The target is the very-long-chain aldehyde decarbonylase CER1-like C-terminal domain-containing protein from Pentapetalae, possibly one domain of it: MKKGEKLNRNGELFIRRNPRVNVKLVDGSSLVIAVVLNNIPRGTTQVVFRGNFNKVAAYLALTLCQKGIQVAISQEDDHVMLKSKLKSTNGHDKLVISKTYSQKTWLVGDGLSEEEQLKASKGTHIIPYSQFPPKKVRKDCFYYTTPSMLAPKHLQNVDSCENWLPRRVMSAWRIAGIVHGIERWNVNECGNEIFNIDKVWEASLRHGFTPLMKSFT

The starting design is a 90-residue minibinder: GRRRRRRQASWMLEGLEQAKQLGKRAIPVIPYNDVARLVEEMAKDRGDFREFLEEVAERLPEVFSDRREAAIMFSEVAIFFEAVYEELEE

Folding the sequences together gives this model.
Amino acid sequence: MKKGEKLNRNGELFIRRNPRVNVKLVDGSSLVIAVVLNNIPRGTTQVVFRGNFNKVAAYLALTLCQKGIQVAISQEDDHVMLKSKLKSTNGHDKLVISKTYSQKTWLVGDGLSEEEQLKASKGTHIIPYSQFPPKKVRKDCFYYTTPSMLAPKHLQNVDSCENWLPRRVMSAWRIAGIVHGIERWNVNECGNEIFNIDKVWEASLRHGFTPLMKSFT
Amino acid sequence: GRRRRRRQASWMLEGLEQAKQLGKRAIPVIPYNDVARLVEEMAKDRGDFREFLEEVAERLPEVFSDRREAAIMFSEVAIFFEAVYEELEE
């Protein structure tokens, strides 16, 4: 058991211990995955994962392999786990272990070091799936925001606790809870569970949240 | 100060209010990643935790027009935060 599961295993233990409580816990994983997938440049053939490798990273990696994109990861334990999940599906041959820093599209979790960033090639796209942004240390790389969407114009009090996001931009981690509430799905998304990527994405768009990265560069 | 702690502690209520702005029949949902961080910051001082719950109790009727619904929601939020707080104490 890792120390990173301290808060009720991301809520799983609370739900198990309190079956009479009707309020739902939503960690936002489905929407975050959708936003990250939307941020990957068209024509991308290879990505690498850096930083903390959590359930969001695992799901992204599996999805990208199944879409025919080569996925590089650095940790053998993560590679073994993912390979076993792919063995009966297409994309089995797309997962590789890589210690190099030459990939031009990085999917980054929390804890990406400055040392790692300094090894990136010029023009690398750094696309977080993290809760917090990496420290920007390269002027010659493209740093995307943490997973986020533009709020509908009529929504009030769009002041972000994430002071690193632009005005009117909300964290996908927070948007997911709002959308789950509006849609009344009445389900939990916590622990190792990922609810439904397409469903949350479509609902967020329908309720007026819009993707960002149309005009980056 | 005290008002800064209340403002930080009320971010969950802002999410609930935003959901109601977009859909009148929205159900309450706890945005777990944000709440877990807030609770971890409060773990060292039971006074901060109780002050947070008092703010939730005061503000919930602004989100839920039905007093019975507000009372039920407060109870469930309190149960959740107590469970998390107990885990942090070991």

The site combines helices, including the target's Phe14 and Ile178, with loops such as the one spanning Val21 to Asp27. The binder meets it with helices 1, 2 and 4 and the loop after helix 1. All structures and binding changes here are computational predictions, not observations. Each trial edits the parent, the best design so far.

## Trial 1

With p.Gly23Asp, predicted affinity increases. Gly23, in the binder's loop, only grazes the target's Ile182, whereas Asp23 rests against it. The binder's Tyr32 also gains contact with the target's Asp27. Having a side chain plausibly fills out the edge of the interface. The edit is kept.

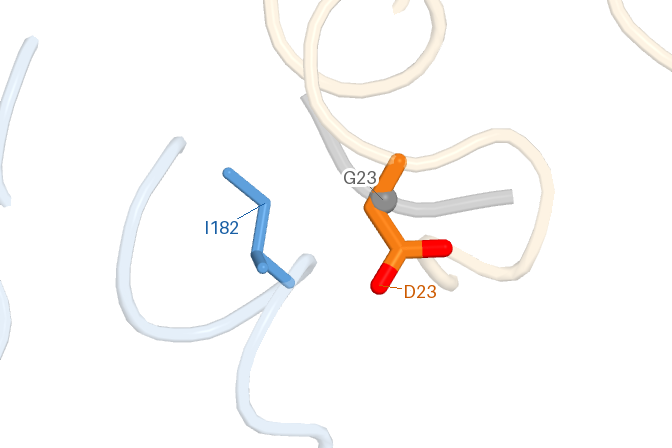
The p.Gly23Asp edit beside the target's Ile182, with the old side chain gray, the new one orange and target residues blue. These views use one predicted model apiece and draw its polar contacts as dashes; only those that persist from model to model count as bonds in the text.

## Trial 2

The edit p.Ala36Glu leaves predicted affinity about the same. In helix 2, Ala36 brushes the target's Leu7, while the longer glutamate lies against Gly4. The binder's Gln18 gains a hydrogen bond to the target's Arg174, but these contacts bring no evident benefit. The parent stays.

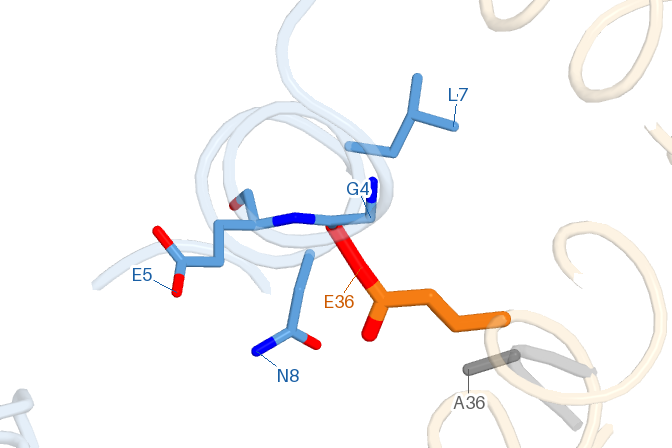
The p.Ala36Glu edit with the target's Gly4, Glu5, Leu7 and Asn8.

## Trial 3

The p.Val29Glu variant is expected to be a much weaker binder. The loop's Val29 nestles against the target's Val26 and His180; with glutamate, the complex cannot be modelled reliably. Burying a charge in this snug spot is probably costly. Valine stays.

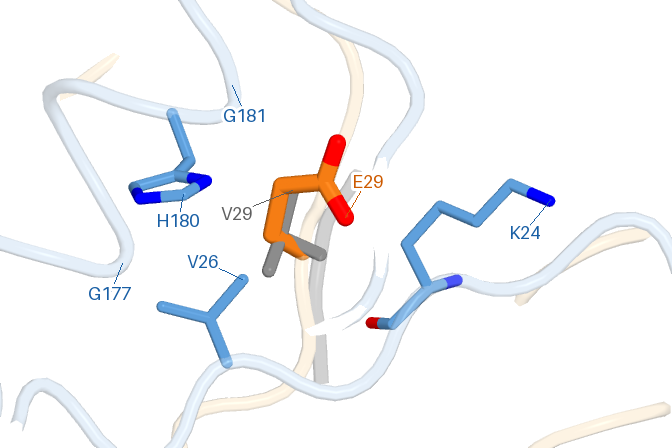
The p.Val29Glu edit among the target's Lys24, Val26, Gly177, His180 and Gly181.

## Trial 4

Predicted affinity increases with p.Phe80Val. Both side chains reach from helix 4 to the target's Phe14 and Leu25, and the binder's Ile79 now touches Phe14 too. Replacing the bulky ring may let the helix settle better on this hydrophobic patch. Val80 is carried forward.

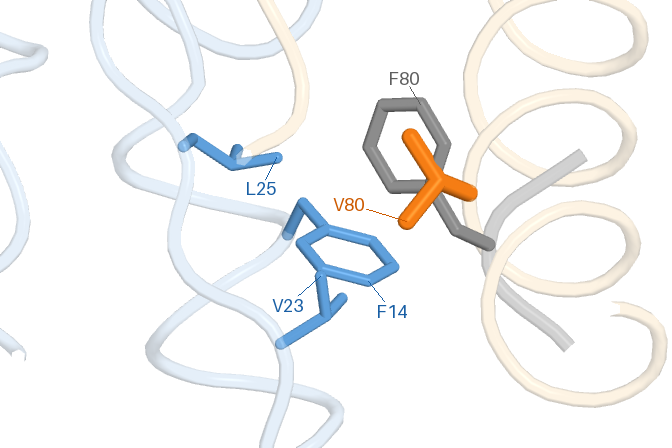
The p.Phe80Val edit facing the target's Phe14, Val23 and Leu25.

## Trial 5

Combining p.Asp34Val + p.Val84Ala gives a design expected to be a stronger binder. In helix 2, Asp34 forms a salt bridge with the target's Arg174 but sits near the like-charged Glu162. Valine gives up both interactions and just grazes Arg174. In helix 4, Ala84 sits more closely against the target's Leu7 than valine does. Less repulsion, a closer fit or both may be responsible. Both edits enter the parent.

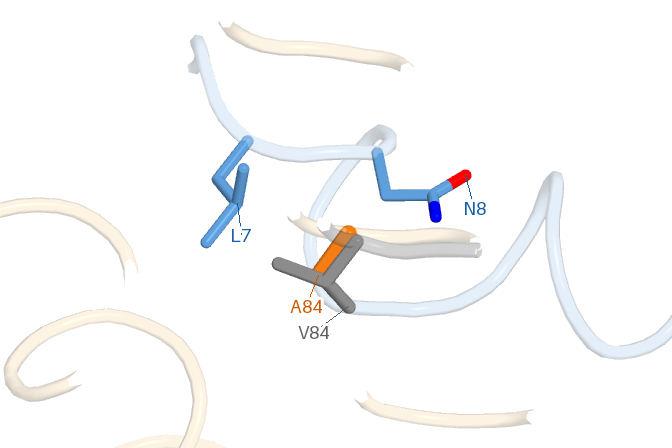
The p.Val84Ala edit near the target's Leu7 and Asn8.

## Trial 6

For p.Arg25Lys + p.Val80Leu, predicted affinity is essentially unchanged. The loop's Arg25 lies against the target's Arg184 despite their shared charge, while lysine makes only slight contact. Leu80 keeps valine's contacts with the target's Phe14 and Leu25, suggesting room for either aliphatic side chain. Neither edit is kept.

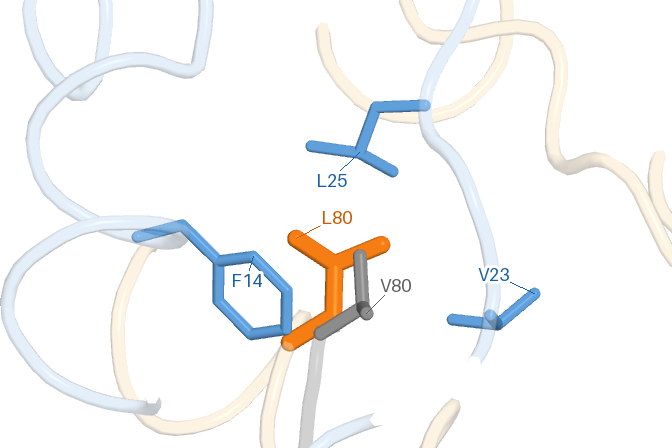
The p.Val80Leu edit with the target's Phe14, Val23 and Leu25.

## Trial 7

Alone, p.Arg25Lys also leaves predicted affinity about level. Lysine again draws back from the target's Arg184, so lost packing may offset reduced repulsion. This suggests that Leu80 was roughly neutral in the previous trial too. The parent is unchanged.

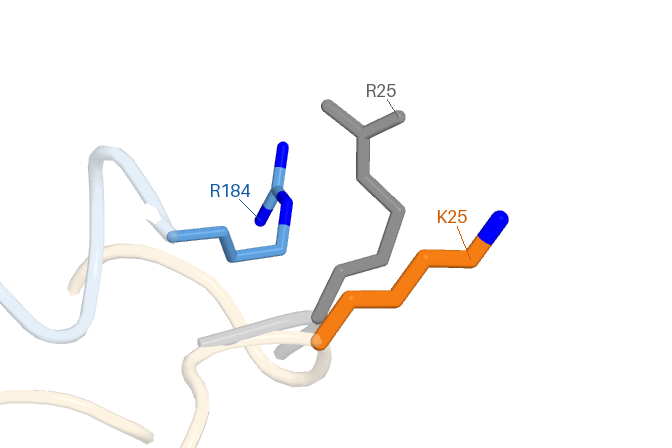
The p.Arg25Lys edit beside the target's Arg184.

## Trial 8

With p.Arg25Asn + p.Glu76Pro, predicted affinity decreases sharply. Asn25 trades side-chain packing on the target's Arg184 for a hydrogen bond from its own backbone. In helix 4, Pro76 still touches the target's Val21 and Val23 but loses glutamate's hydrogen bonds to the backbone of Asn22 and Val23. The binder's Ile79 and Val80 lose contacts too. Proline may distort the helix, though the edits are not separated. Both are dropped.

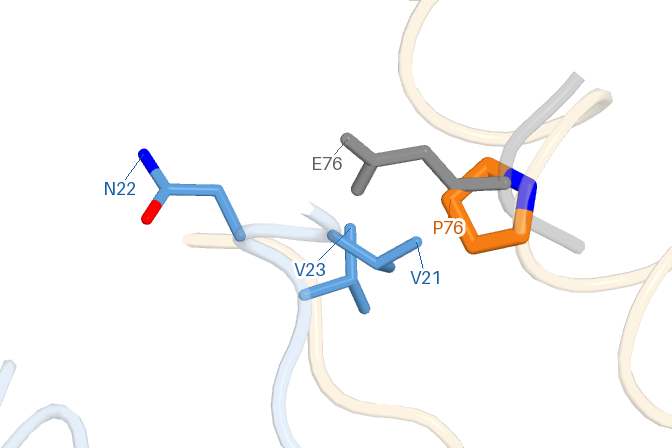
The p.Glu76Pro edit against the target's Val21, Asn22 and Val23.

## Trial 9

The p.Ile30Met variant is expected to bind about as well as the parent. Either loop residue lies on the target's Val23 and Leu25 and pairs, backbone to backbone, with Lys24 and Val26. Flexible, hydrophobic methionine apparently does the same job. Isoleucine stays.

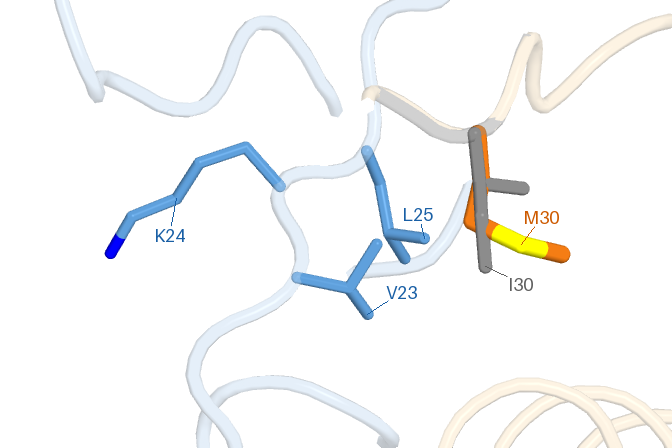
The p.Ile30Met edit along the target's Val23, Lys24 and Leu25.

## Trial 10

Predicted affinity hardly moves with p.Trp11Arg. In helix 1, Trp11 leans on the target's Cys161, while arginine finds no lasting partner. The binder's Arg25 gains a backbone hydrogen bond to the target's Arg184 and escapes its nearby charge. Either that compensates or the ring contributes little in this parent. The edit is not kept.

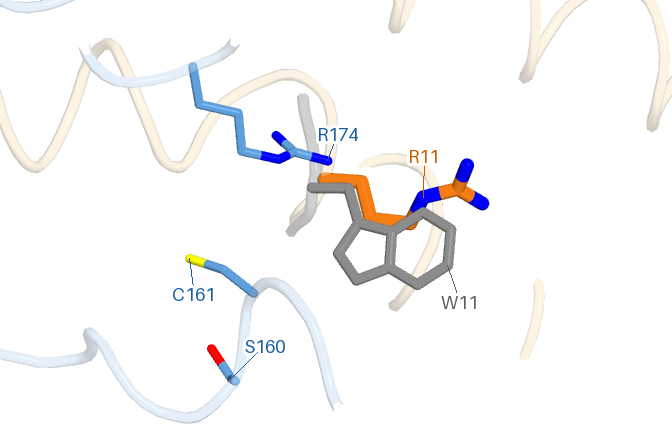
The p.Trp11Arg edit near the target's Ser160, Cys161 and Arg174.

## Trial 11

The pair p.Pro28Tyr + p.Ile30Tyr is expected to make a far weaker binder. Pro28 skims the target's Val23 and Lys24, whereas Tyr28 has no stable contact. Tyr30 preserves isoleucine's packing and backbone bonds, but the binder's Arg25, Ile27 and Val29 lose packing on the target's Arg184, Asn186 and Gly177, respectively. Losing proline's rigidity or adding bulky rings may unseat the loop. The parent stands.

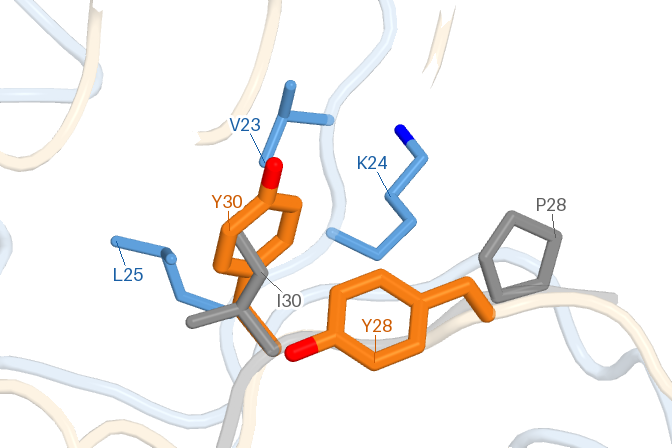
The p.Pro28Tyr and p.Ile30Tyr edits with the target's Val23, Lys24 and Leu25.

## Trial 12

Predicted affinity decreases greatly with p.Tyr32Phe + p.Val34Asp + p.Ala83Glu. In helix 2, Phe32 retains tyrosine's contacts, and Asp34 grazes the target's Gln131 without restoring the Arg174 salt bridge. In helix 4, Glu83 loses alanine's light contact with the target's Asn8 and Phe14. The binder shifts, loosening the hold of its Ile27 and Glu76. The added negative charges may contribute, but no single edit can be blamed. All are discarded.

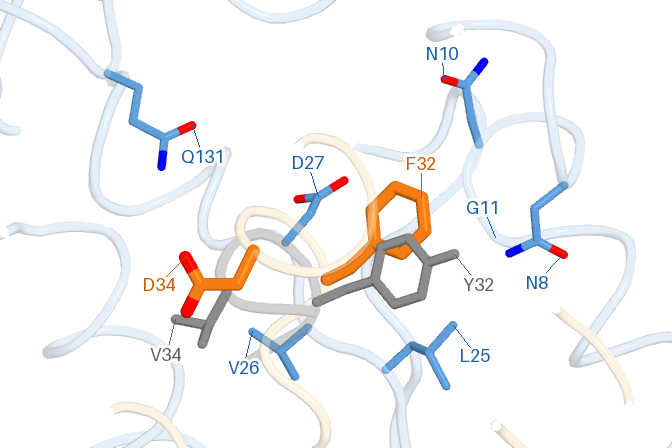
The p.Tyr32Phe and p.Val34Asp edits with target residues including Asn10, Gly11, Leu25, Asp27 and Gln131.

## Trial 13

The p.Gly15Ala + p.Ala19Leu + p.Phe81Ala design is expected to be a much weaker binder. No dependable arrangement of the complex emerges. In the parent, Gly15 and Ala19 of helix 1 face the target's Ile178, where larger residues may not fit. Phe81 makes no steady target contact but could support the binder's own fold. None of the edits is kept.

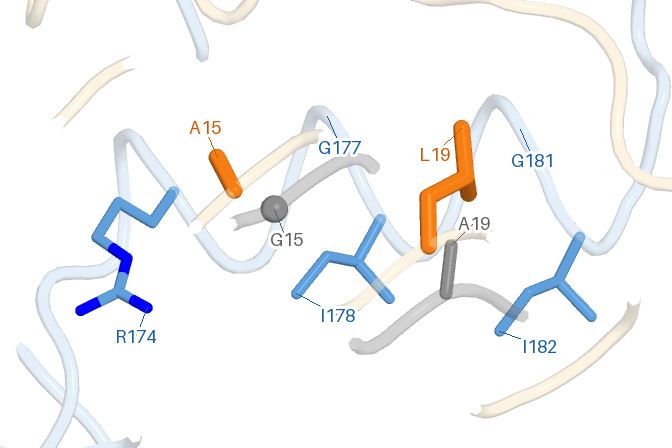
The p.Gly15Ala and p.Ala19Leu edits facing the target's Arg174, Gly177, Ile178, Gly181 and Ile182.

## Trial 14

With p.Glu14Gly + p.Arg37Gln + p.Ile72Glu, predicted affinity increases greatly. In helix 1, Gly14 gives up glutamate's hydrogen bond to the target's Ser160 and brushes Arg174. In helix 2, Gln37 keeps arginine's contact with the target's Phe132, leaves Trp164 and hydrogen-bonds to Lys2. Neither Ile72 nor Glu72 steadily touches the target. Elsewhere, the binder's Gln18 gains a hydrogen bond to the backbone of the target's Gln156, and its Leu88 reaches Lys3.

Neutral glutamine may suit a lysine neighbour better than arginine does, but the contacts do not fully explain so large a gain, and no edit is isolated. All three are carried forward.

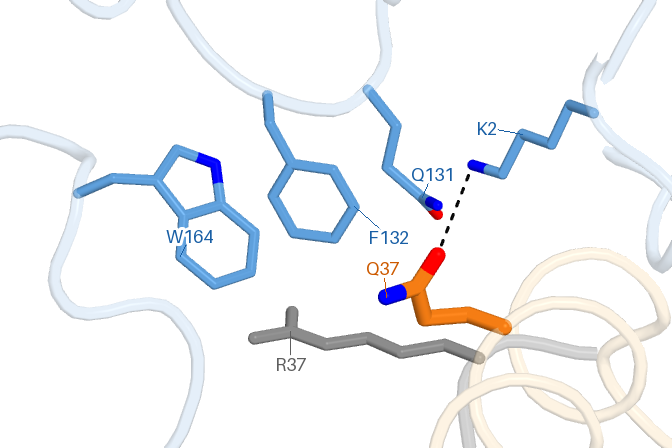
The p.Arg37Gln edit among the target's Lys2, Gln131, Phe132 and Trp164.

## Trial 15

Predicted affinity decreases with p.Pro28Asn + p.Ala83Glu. Where proline only skims the target, Asn28 forms a backbone hydrogen bond with Lys24. Glu83 keeps alanine's contact with the target's Phe14 and adds a hydrogen bond to Asn18. However, the binder's Leu22 and Tyr32 lose contact with the target's Phe209 and Asp27, respectively. The new bonds may not repay a looser loop or a charge beside an aromatic ring. The parent stays.

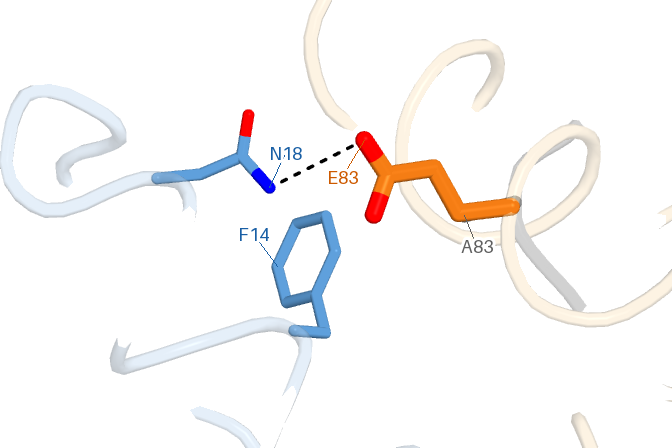
The p.Ala83Glu edit beside the target's Phe14 and Asn18.

## Trial 16

The p.Trp11Arg + p.Tyr32Phe + p.Ala84Leu variant is expected to be a weaker binder. In this parent, Trp11 rests on the target's Gln131, Cys161 and Trp164, so it may matter more than before; arginine merely grazes Cys161 and Arg174. Phe32 keeps the ring contacts but, lacking a hydroxyl, loses the hydrogen bond to the backbone of the target's Leu7. Leu84 brushes only Asn8, where alanine also reaches Leu7. Any of these losses could contribute, and the edits are dropped.

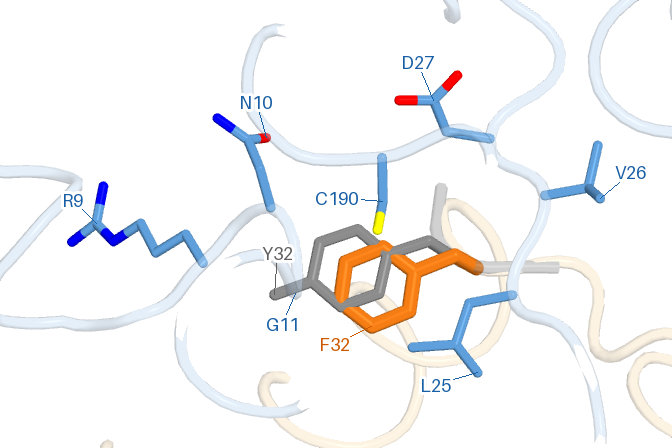
The p.Tyr32Phe edit with target residues including Asn10, Gly11, Leu25, Val26 and Asp27.

## The final design

The best design comes from trial 14 and is expected to be a much stronger binder than the start. It carries p.Glu14Gly + p.Gly23Asp + p.Asp34Val + p.Arg37Gln + p.Ile72Glu + p.Phe80Val + p.Val84Ala.

Its sequence: GRRRRRRQASWMLGGLEQAKQLDKRAIPVIPYNVVAQLVEEMAKDRGDFREFLEEVAERLPEVFSDRREAAEMFSEVAIVFEAAYEELEE

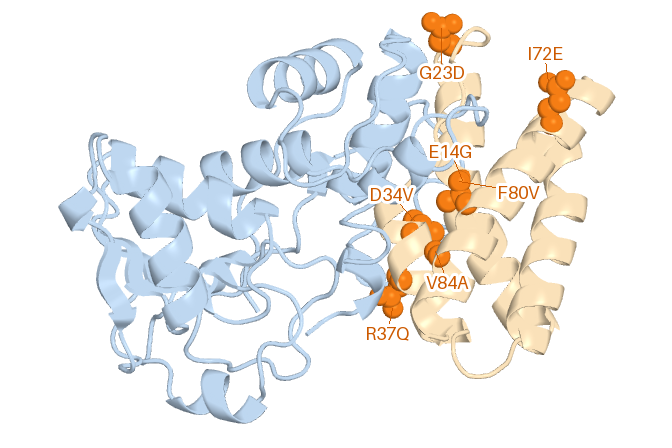
The final complex, with the target pale blue, the binder pale orange and side chains that differ from the start as orange spheres.

The predictions favor a binder loop that pairs through its backbone with the target: Ile27 with the target's Gly181, and Ile30 with its Lys24 and Val26. The binder's position 29 suits nonpolar valine, position 30 takes isoleucine or methionine, and position 23 does better with aspartate than glycine. On helix 4, valine or leucine at 80 suits the target's Phe14 and Leu25, with Glu76 bonding to the target backbone nearby.

Evidence from combined edits is less certain. On the binder, it favors small residues at 15, 19, 83 and 84, neutral ones at 34 and 37, and keeping Pro28 and Tyr32. The clearest thing to avoid is a negative charge at 29. Proline at 76, glutamate at 83 and replacements for Pro28 appear only in designs predicted to bind more weakly, even when they add hydrogen bonds.